# Fitting a minibinder to shikimate kinase

An arginine on a late helix of shikimate kinase offers a binder a positive charge, close to a leucine and a glycine-rich loop. In the starting model, a 65-residue minibinder with three helices met that charge with acidic side chains from its middle helix.

Target sequence: MVERQNKIYLTGFMGSGKSTLAPLLANVLGYTVLDLDAEIERLNNMTISEMFRIHGESYFREKEHTILLQTKQEENIIVALGGGTITIGDNLDIIKSSGLLVYLKTTPEVILRRVKRKETRPMLHDEKGIVLTDDALRERIRALLAKREPFYSQADITIEVGDVAIAFTVDRIIKSIRKHIDE

Starting binder: MSEKIEALAREFFDLAKGFGQEKPSSETLLDIKEVGKEMGFSDEELKELYELTDEFFIEEEEKRQ

The predicted pose of the binder on its target:
Amino acid sequence: MVERQNKIYLTGFMGSGKSTLAPLLANVLGYTVLDLDAEIERLNNMTISEMFRIHGESYFREKEHTILLQTKQEENIIVALGGGTITIGDNLDIIKSSGLLVYLKTTPEVILRRVKRKETRPMLHDEKGIVLTDDALRERIRALLAKREPFYSQADITIEVGDVAIAFTVDRIIKSIRKHIDE
Amino acid sequence: MSEKIEALAREFFDLAKGFGQEKPSSETLLDIKEVGKEMGFSDEELKELYELTDEFFIEEEEKRQ
């Protein structure tokens, strides 16, 4: 019998650390890892961008839904979800009936600070382009988060993530998962 | 309109790259679509936006070589 708590689904906004945290959690728990976006690309031998361009978003969403349903038959797995996965169709219901949904919660301020630390952003001399200010970027992030918050808030476990050492975040998640199981 | 498309593609590229993404994720593409639709982009303009966002990632990868 497959118990709900031996499948862990990670959700959260870009920059929440899903892809970094999933392998670390899996190592501690003795679980395997499935990165949903990567698995969809692998099985279809196509990037997600190519799927959107060539076949349209609905094609990608069908592939996503199929693989998500297949995770119900897995054991001892960490699934790193795409940021929008839980907002699509009945995906949230599938996930919550299959395992524990963990929301890695961040704030627009933390996201912005992490983006600014990376000096990979091109600085535009604005001859004809739009220059994105910190305030405009912060508001964009806030708006995107607000659209998703009604779905994120339905997670079984919410962990606030920030600028702490990743080992502390891993420990908090593991303790919360174990506490949830022991209820 | 193509100026708006380029600016938006650069915005989402900068955001995604700032978090270490090497290519657009499903989240980035969804966000691009939602914002593009709010700005009144046609399906053809959205396709151009996806393509241009991909091009920015390809160009960045080539610089690393």

Nothing was measured in a lab: the structures were predicted, and each effect was judged from the modelled interface. Every step changed the parent sequence, meaning the best design so far. Residues belong to the binder unless marked as the target's.

## Step 1: K63R

With K63R in helix 3, the design was expected to bind about as well as the start. Lysine had no steady target contact, and arginine only brushed target M123. The substitution was not kept.

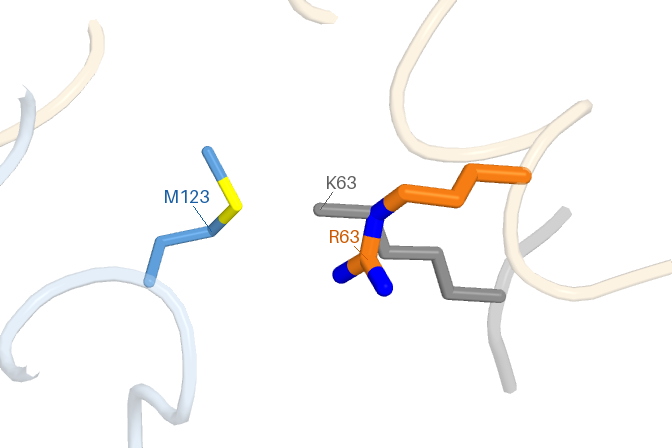
K63R near target M123, with the old side chain gray, the new one orange and target residues blue. The close-ups each come from a single predicted structure, whose polar contacts are dashed; some don't hold up in repeat predictions, and the text doesn't count them.

## Step 2: L29A and L30M

Together, L29A and L30M in helix 2 were expected to make a stronger binder, and both were kept. L29 had rested against target I48, S49 and F52, of which the smaller alanine retained only F52. L30 had grazed target E57, R61 and G84, whereas methionine settled against G84.

Nearby, P24 gained contact with target S49, while D54 lost its salt bridge to target R53. Less bulk at 29 and a flexible chain at 30 may have seated the helix better, but their effects could not be separated.

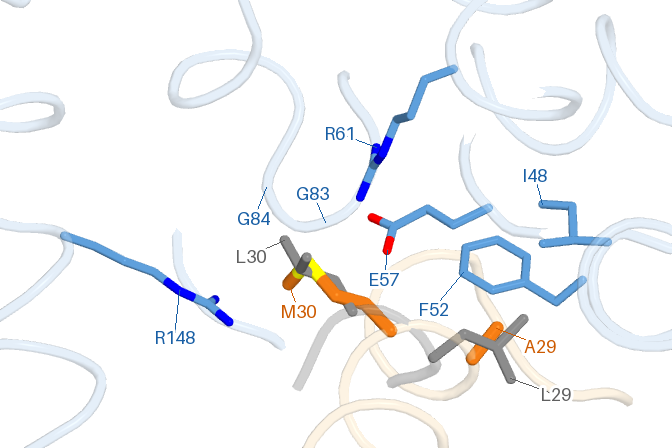
L29A and L30M among target I48, F52, E57, R61 and G84.

## Step 3: F19N

F19N in helix 1 was expected to give a stronger binder and joined the parent sequence. Phenylalanine had lain against target M14, G15, I111 and V115. Asparagine kept most of that footprint, exchanged target V115 for R114, and hydrogen-bonded to the backbone of target I111.

An amide can satisfy an exposed backbone group as a phenyl ring cannot. That plausibly explains the gain, which came even though E27 lost its hydrogen bond to the backbone of target M14.

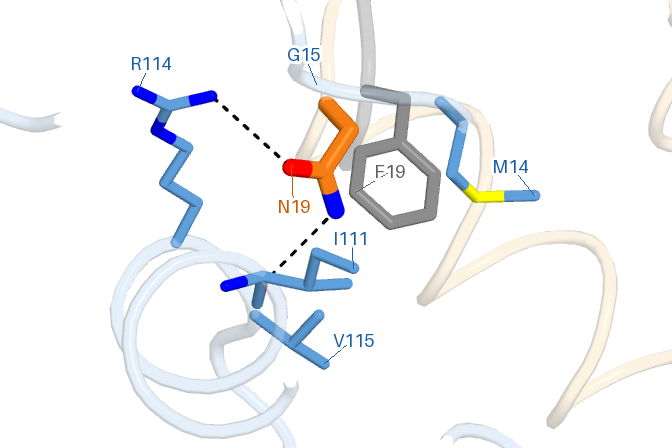
F19N beside target M14, G15, I111, R114 and V115.

## Step 4: D14N and K63R

Pairing D14N in helix 1 with K63R left expected binding about the same. Aspartate had skimmed target V115, and asparagine only skimmed target V115 and R121. R63 found no lasting partner. Neither position was much engaged, and neither substitution was kept.

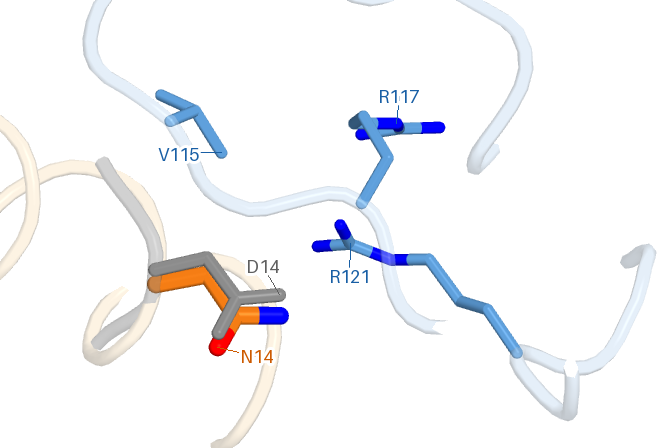
D14N near target V115, R117 and R121.

## Step 5: K63R

Tried alone on the current parent sequence, K63R was expected to be a comparable binder and was set aside. Neither side chain held a target contact, so the swap merely exchanged positive groups outside the interface.

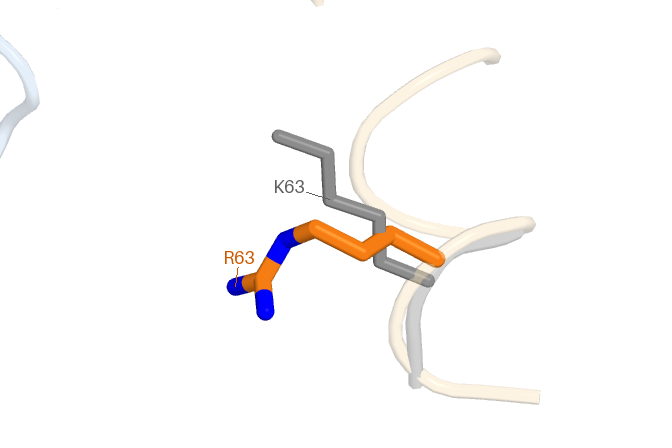
K63R, with no target residue close enough to draw.

## Step 6: E11F and A29S

The design carrying E11F and A29S was expected to be a stronger binder and became the parent sequence. In helix 1, E11 had touched target L137 and formed a salt bridge with target R140. Phenylalanine gave up that bridge and nestled against target L137, R138 and I141. In helix 2, serine touched target F52 just as alanine had.

More of helix 1 now engaged: K4 met target L132, L8 met target L137, and D14 paired with target K118. A ring covering a largely hydrophobic patch seems the likelier cause, although E11F was never tested alone.

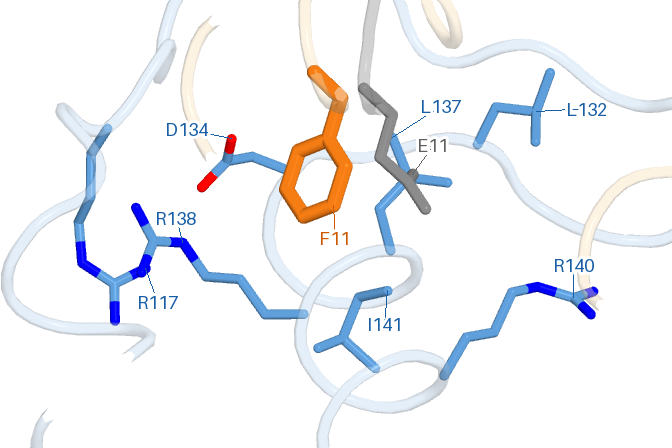
E11F among target L132, L137, R138, R140 and I141.

## Step 7: R10Q and N19S

R10Q and N19S, both in helix 1, were expected to yield a weaker binder and were dropped. Position 10 switched from target R121 to L124. N19 had been hydrogen-bonding to target R114 and the I111 backbone, but serine kept only a contact with target M14.

The binder shifted, and E3, K4 and L8 lost their contacts. Serine may be too short to stand in for asparagine, though R10Q could have contributed.

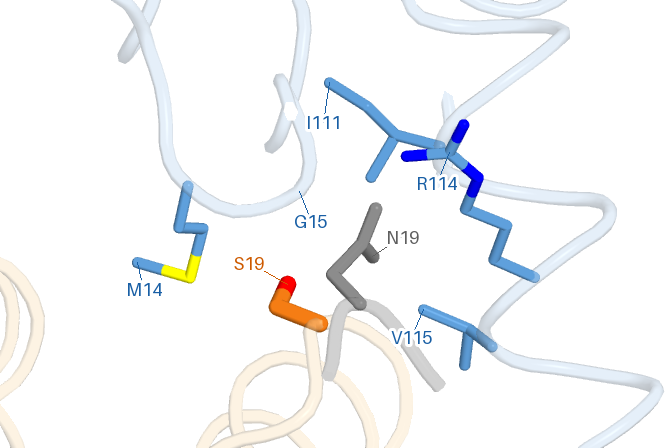
N19S beside target M14, G15, I111, R114 and V115.

## Step 8: A7S

Expected binding was essentially unchanged by A7S in helix 1, so the parent sequence stood. Alanine had lightly touched target R121 and L124, and serine lightly touched target L132. This marginal position seemed to accept either small residue.

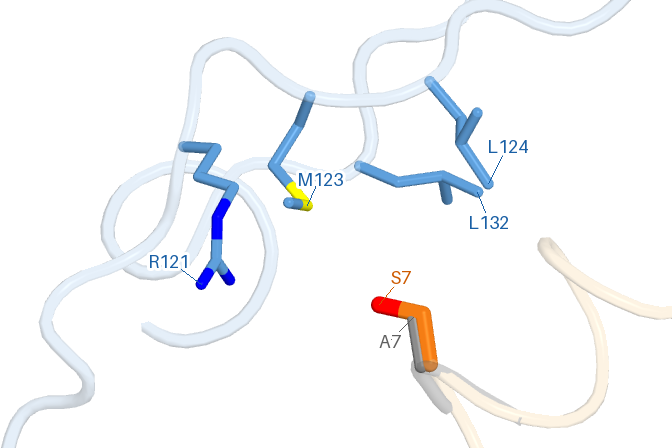
A7S near target R121, M123, L124 and L132.

## Step 9: N19S and D54S

With N19S and D54S, the design was expected to be a far weaker binder and was discarded. In helix 3, S54 preserved aspartate's hydrogen bond to target S49. S19 again lost the bonds to target I111 and R114, and the start of helix 1 lost contacts too. The repeated pattern pointed toward position 19 without isolating it, and the contacts did not explain the larger drop.

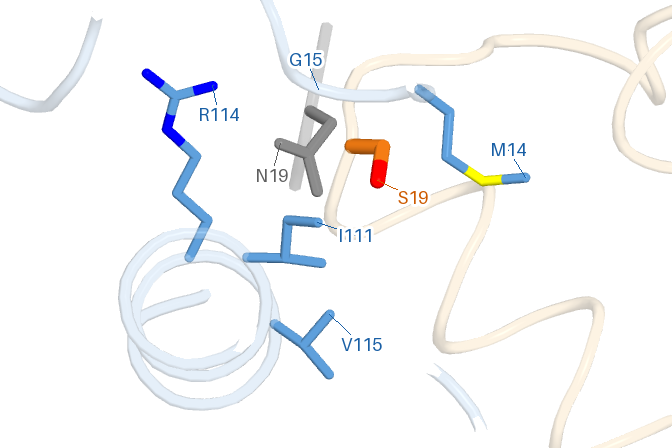
N19S with target M14, G15, I111, R114 and V115.

## Step 10: G40M

G40M, in the loop after helix 2, was expected to produce a much weaker binder and was not kept. Neither residue had a steady target contact, yet the binder moved, and E3, K4 and L8 came away from their partners. Glycine allows backbone angles that other residues disfavor, so the loop may need it to position the helices.

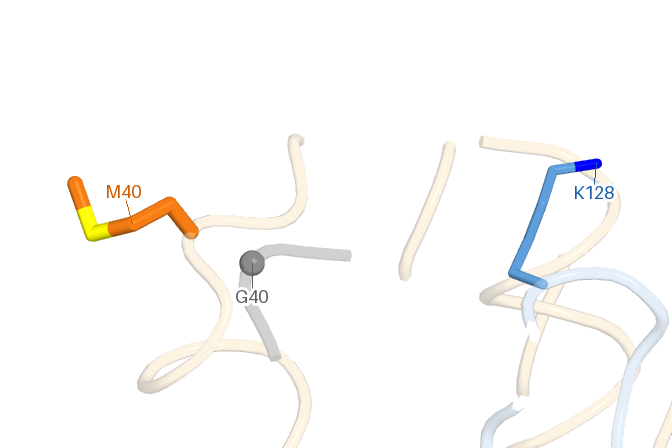
G40M near target K128.

## Step 11: S25D and M30E

Combining S25D with M30E was expected to make a weaker binder, and the parent sequence stayed. In the loop before helix 2, S25 had grazed target D37 and I48; aspartate put a like charge beside that D37. M30 had leaned on target G84 and R148. Glutamate formed salt bridges with target R61 and R148 and touched target F52, but also approached the acidic target E57. Repulsion at either position may have outweighed the new bridges.

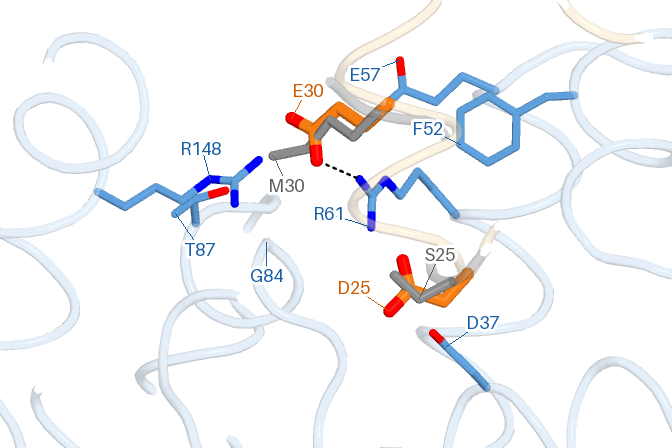
S25D and M30E among target D37, F52, E57, R61, G84 and R148.

## Step 12: E3F

The E3F variant was expected to be a far weaker binder and was rejected. At the start of helix 1, glutamate had rested on target L124, while phenylalanine met target I130 instead. K4 and L8 lost their partners, and F11 lost target R138. The ring may have drawn the helix out of its earlier seat.

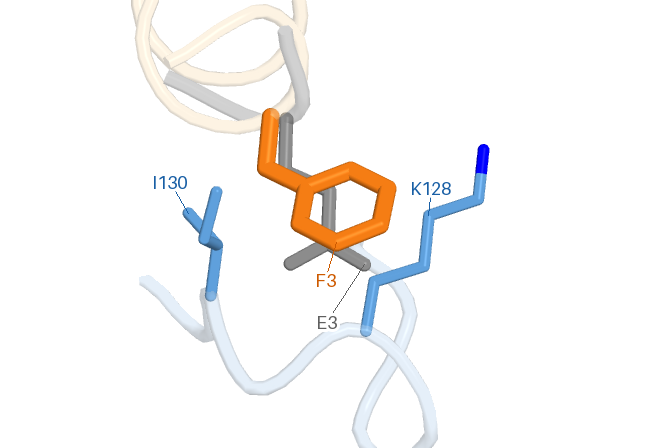
E3F near target K128 and I130, with the old binder laid onto the new pose.

## Step 13: L8N and F11I

L8N with F11I was expected to give a much weaker binder, and neither was kept. L8 and F11, a turn apart in helix 1, had shared target L137, with F11 also covering target R138 and I141. The variant could not be placed reliably, so its contacts are unknown. A polar amide and a smaller, branched side chain probably disrupted that hydrophobic face.

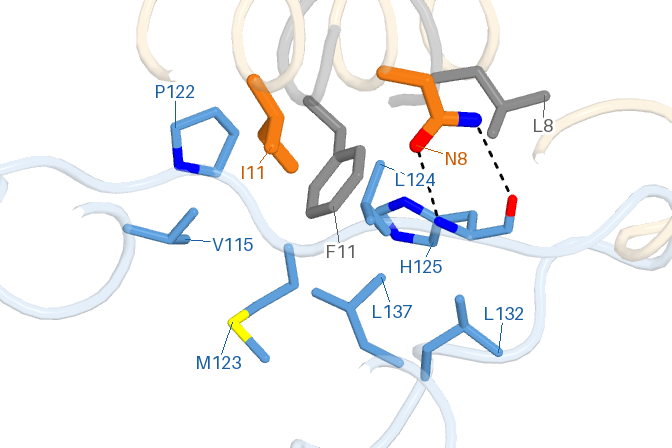
L8N and F11I with target V115, L124, L132 and L137.

## Step 14: E38F and E51L

After E38F in helix 2 and E51L in helix 3, the design was expected to bind about equally well, and it was not adopted. The glutamates had formed salt bridges with target R140 and R53, respectively. Their hydrophobic replacements lay against the same arginines, suggesting that those bridges were dispensable or that packing compensated.

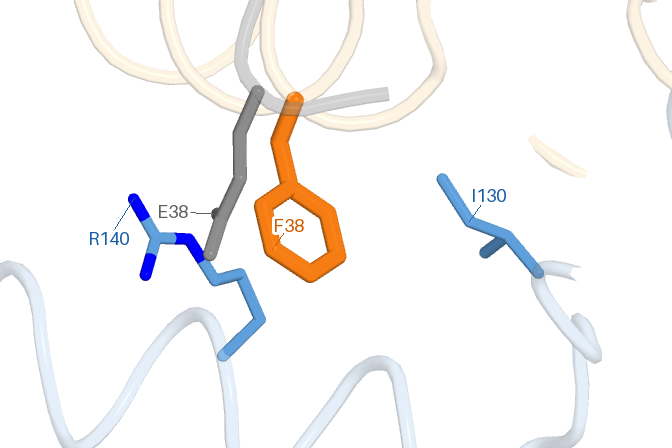
E38F near target I130 and R140.

## Step 15: F11E and N19F

Restoring the starting residues with F11E and N19F was expected to make a far weaker binder, so both were discarded. E11 regained its salt bridge to target R140 but left the patch around target L137 and I141. F19 packed in its old place without asparagine's hydrogen bonds, and the binder shifted. This supported the reading of steps 3 and 6, without separating the two positions.

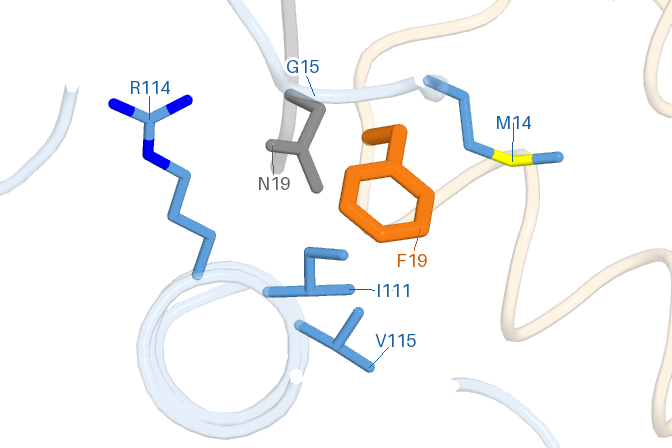
N19F beside target M14, G15, I111, R114 and V115.

## What this target wants

The best design came from step 6 and was expected to be a far stronger binder than the start. It carried E11F, F19N, L29S (by way of alanine) and L30M.

Final binder: MSEKIEALARFFFDLAKGNGQEKPSSETSMDIKEVGKEMGFSDEELKELYELTDEFFIEEEEKRQ

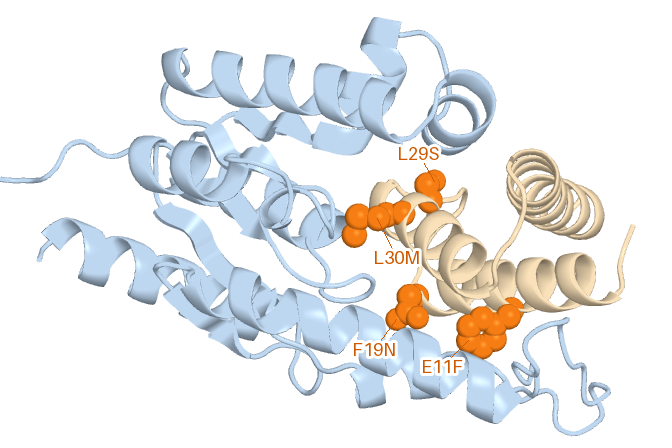
The final complex, with the target pale blue, the binder pale orange and side chains that differ from the start as orange spheres.

On helix 1, the predictions favored a hydrophobic face, L8 and F11, around target L137, and a hydrogen-bonding asparagine at 19 beside target I111 and R114. On helix 2, they favored a small residue at 29 against target F52, together with uncharged, flexible methionine at 30.

Polar contacts completed the modelled interface. E27, D31 and E34 paired with target R148, K23 with target E41, and K33 with target E57, while S26 hydrogen-bonded to target D37. These positions were never varied, so their importance is inferred from structure alone.

The predictions tolerated the substitutions tried at 7, 38, 51 and 63. They argued against phenylalanine at 3 and methionine in place of G40. From paired substitutions, they also disfavored serine at 19, a less hydrophobic face at 8 and 11, and acidic side chains beside target D37 and E57.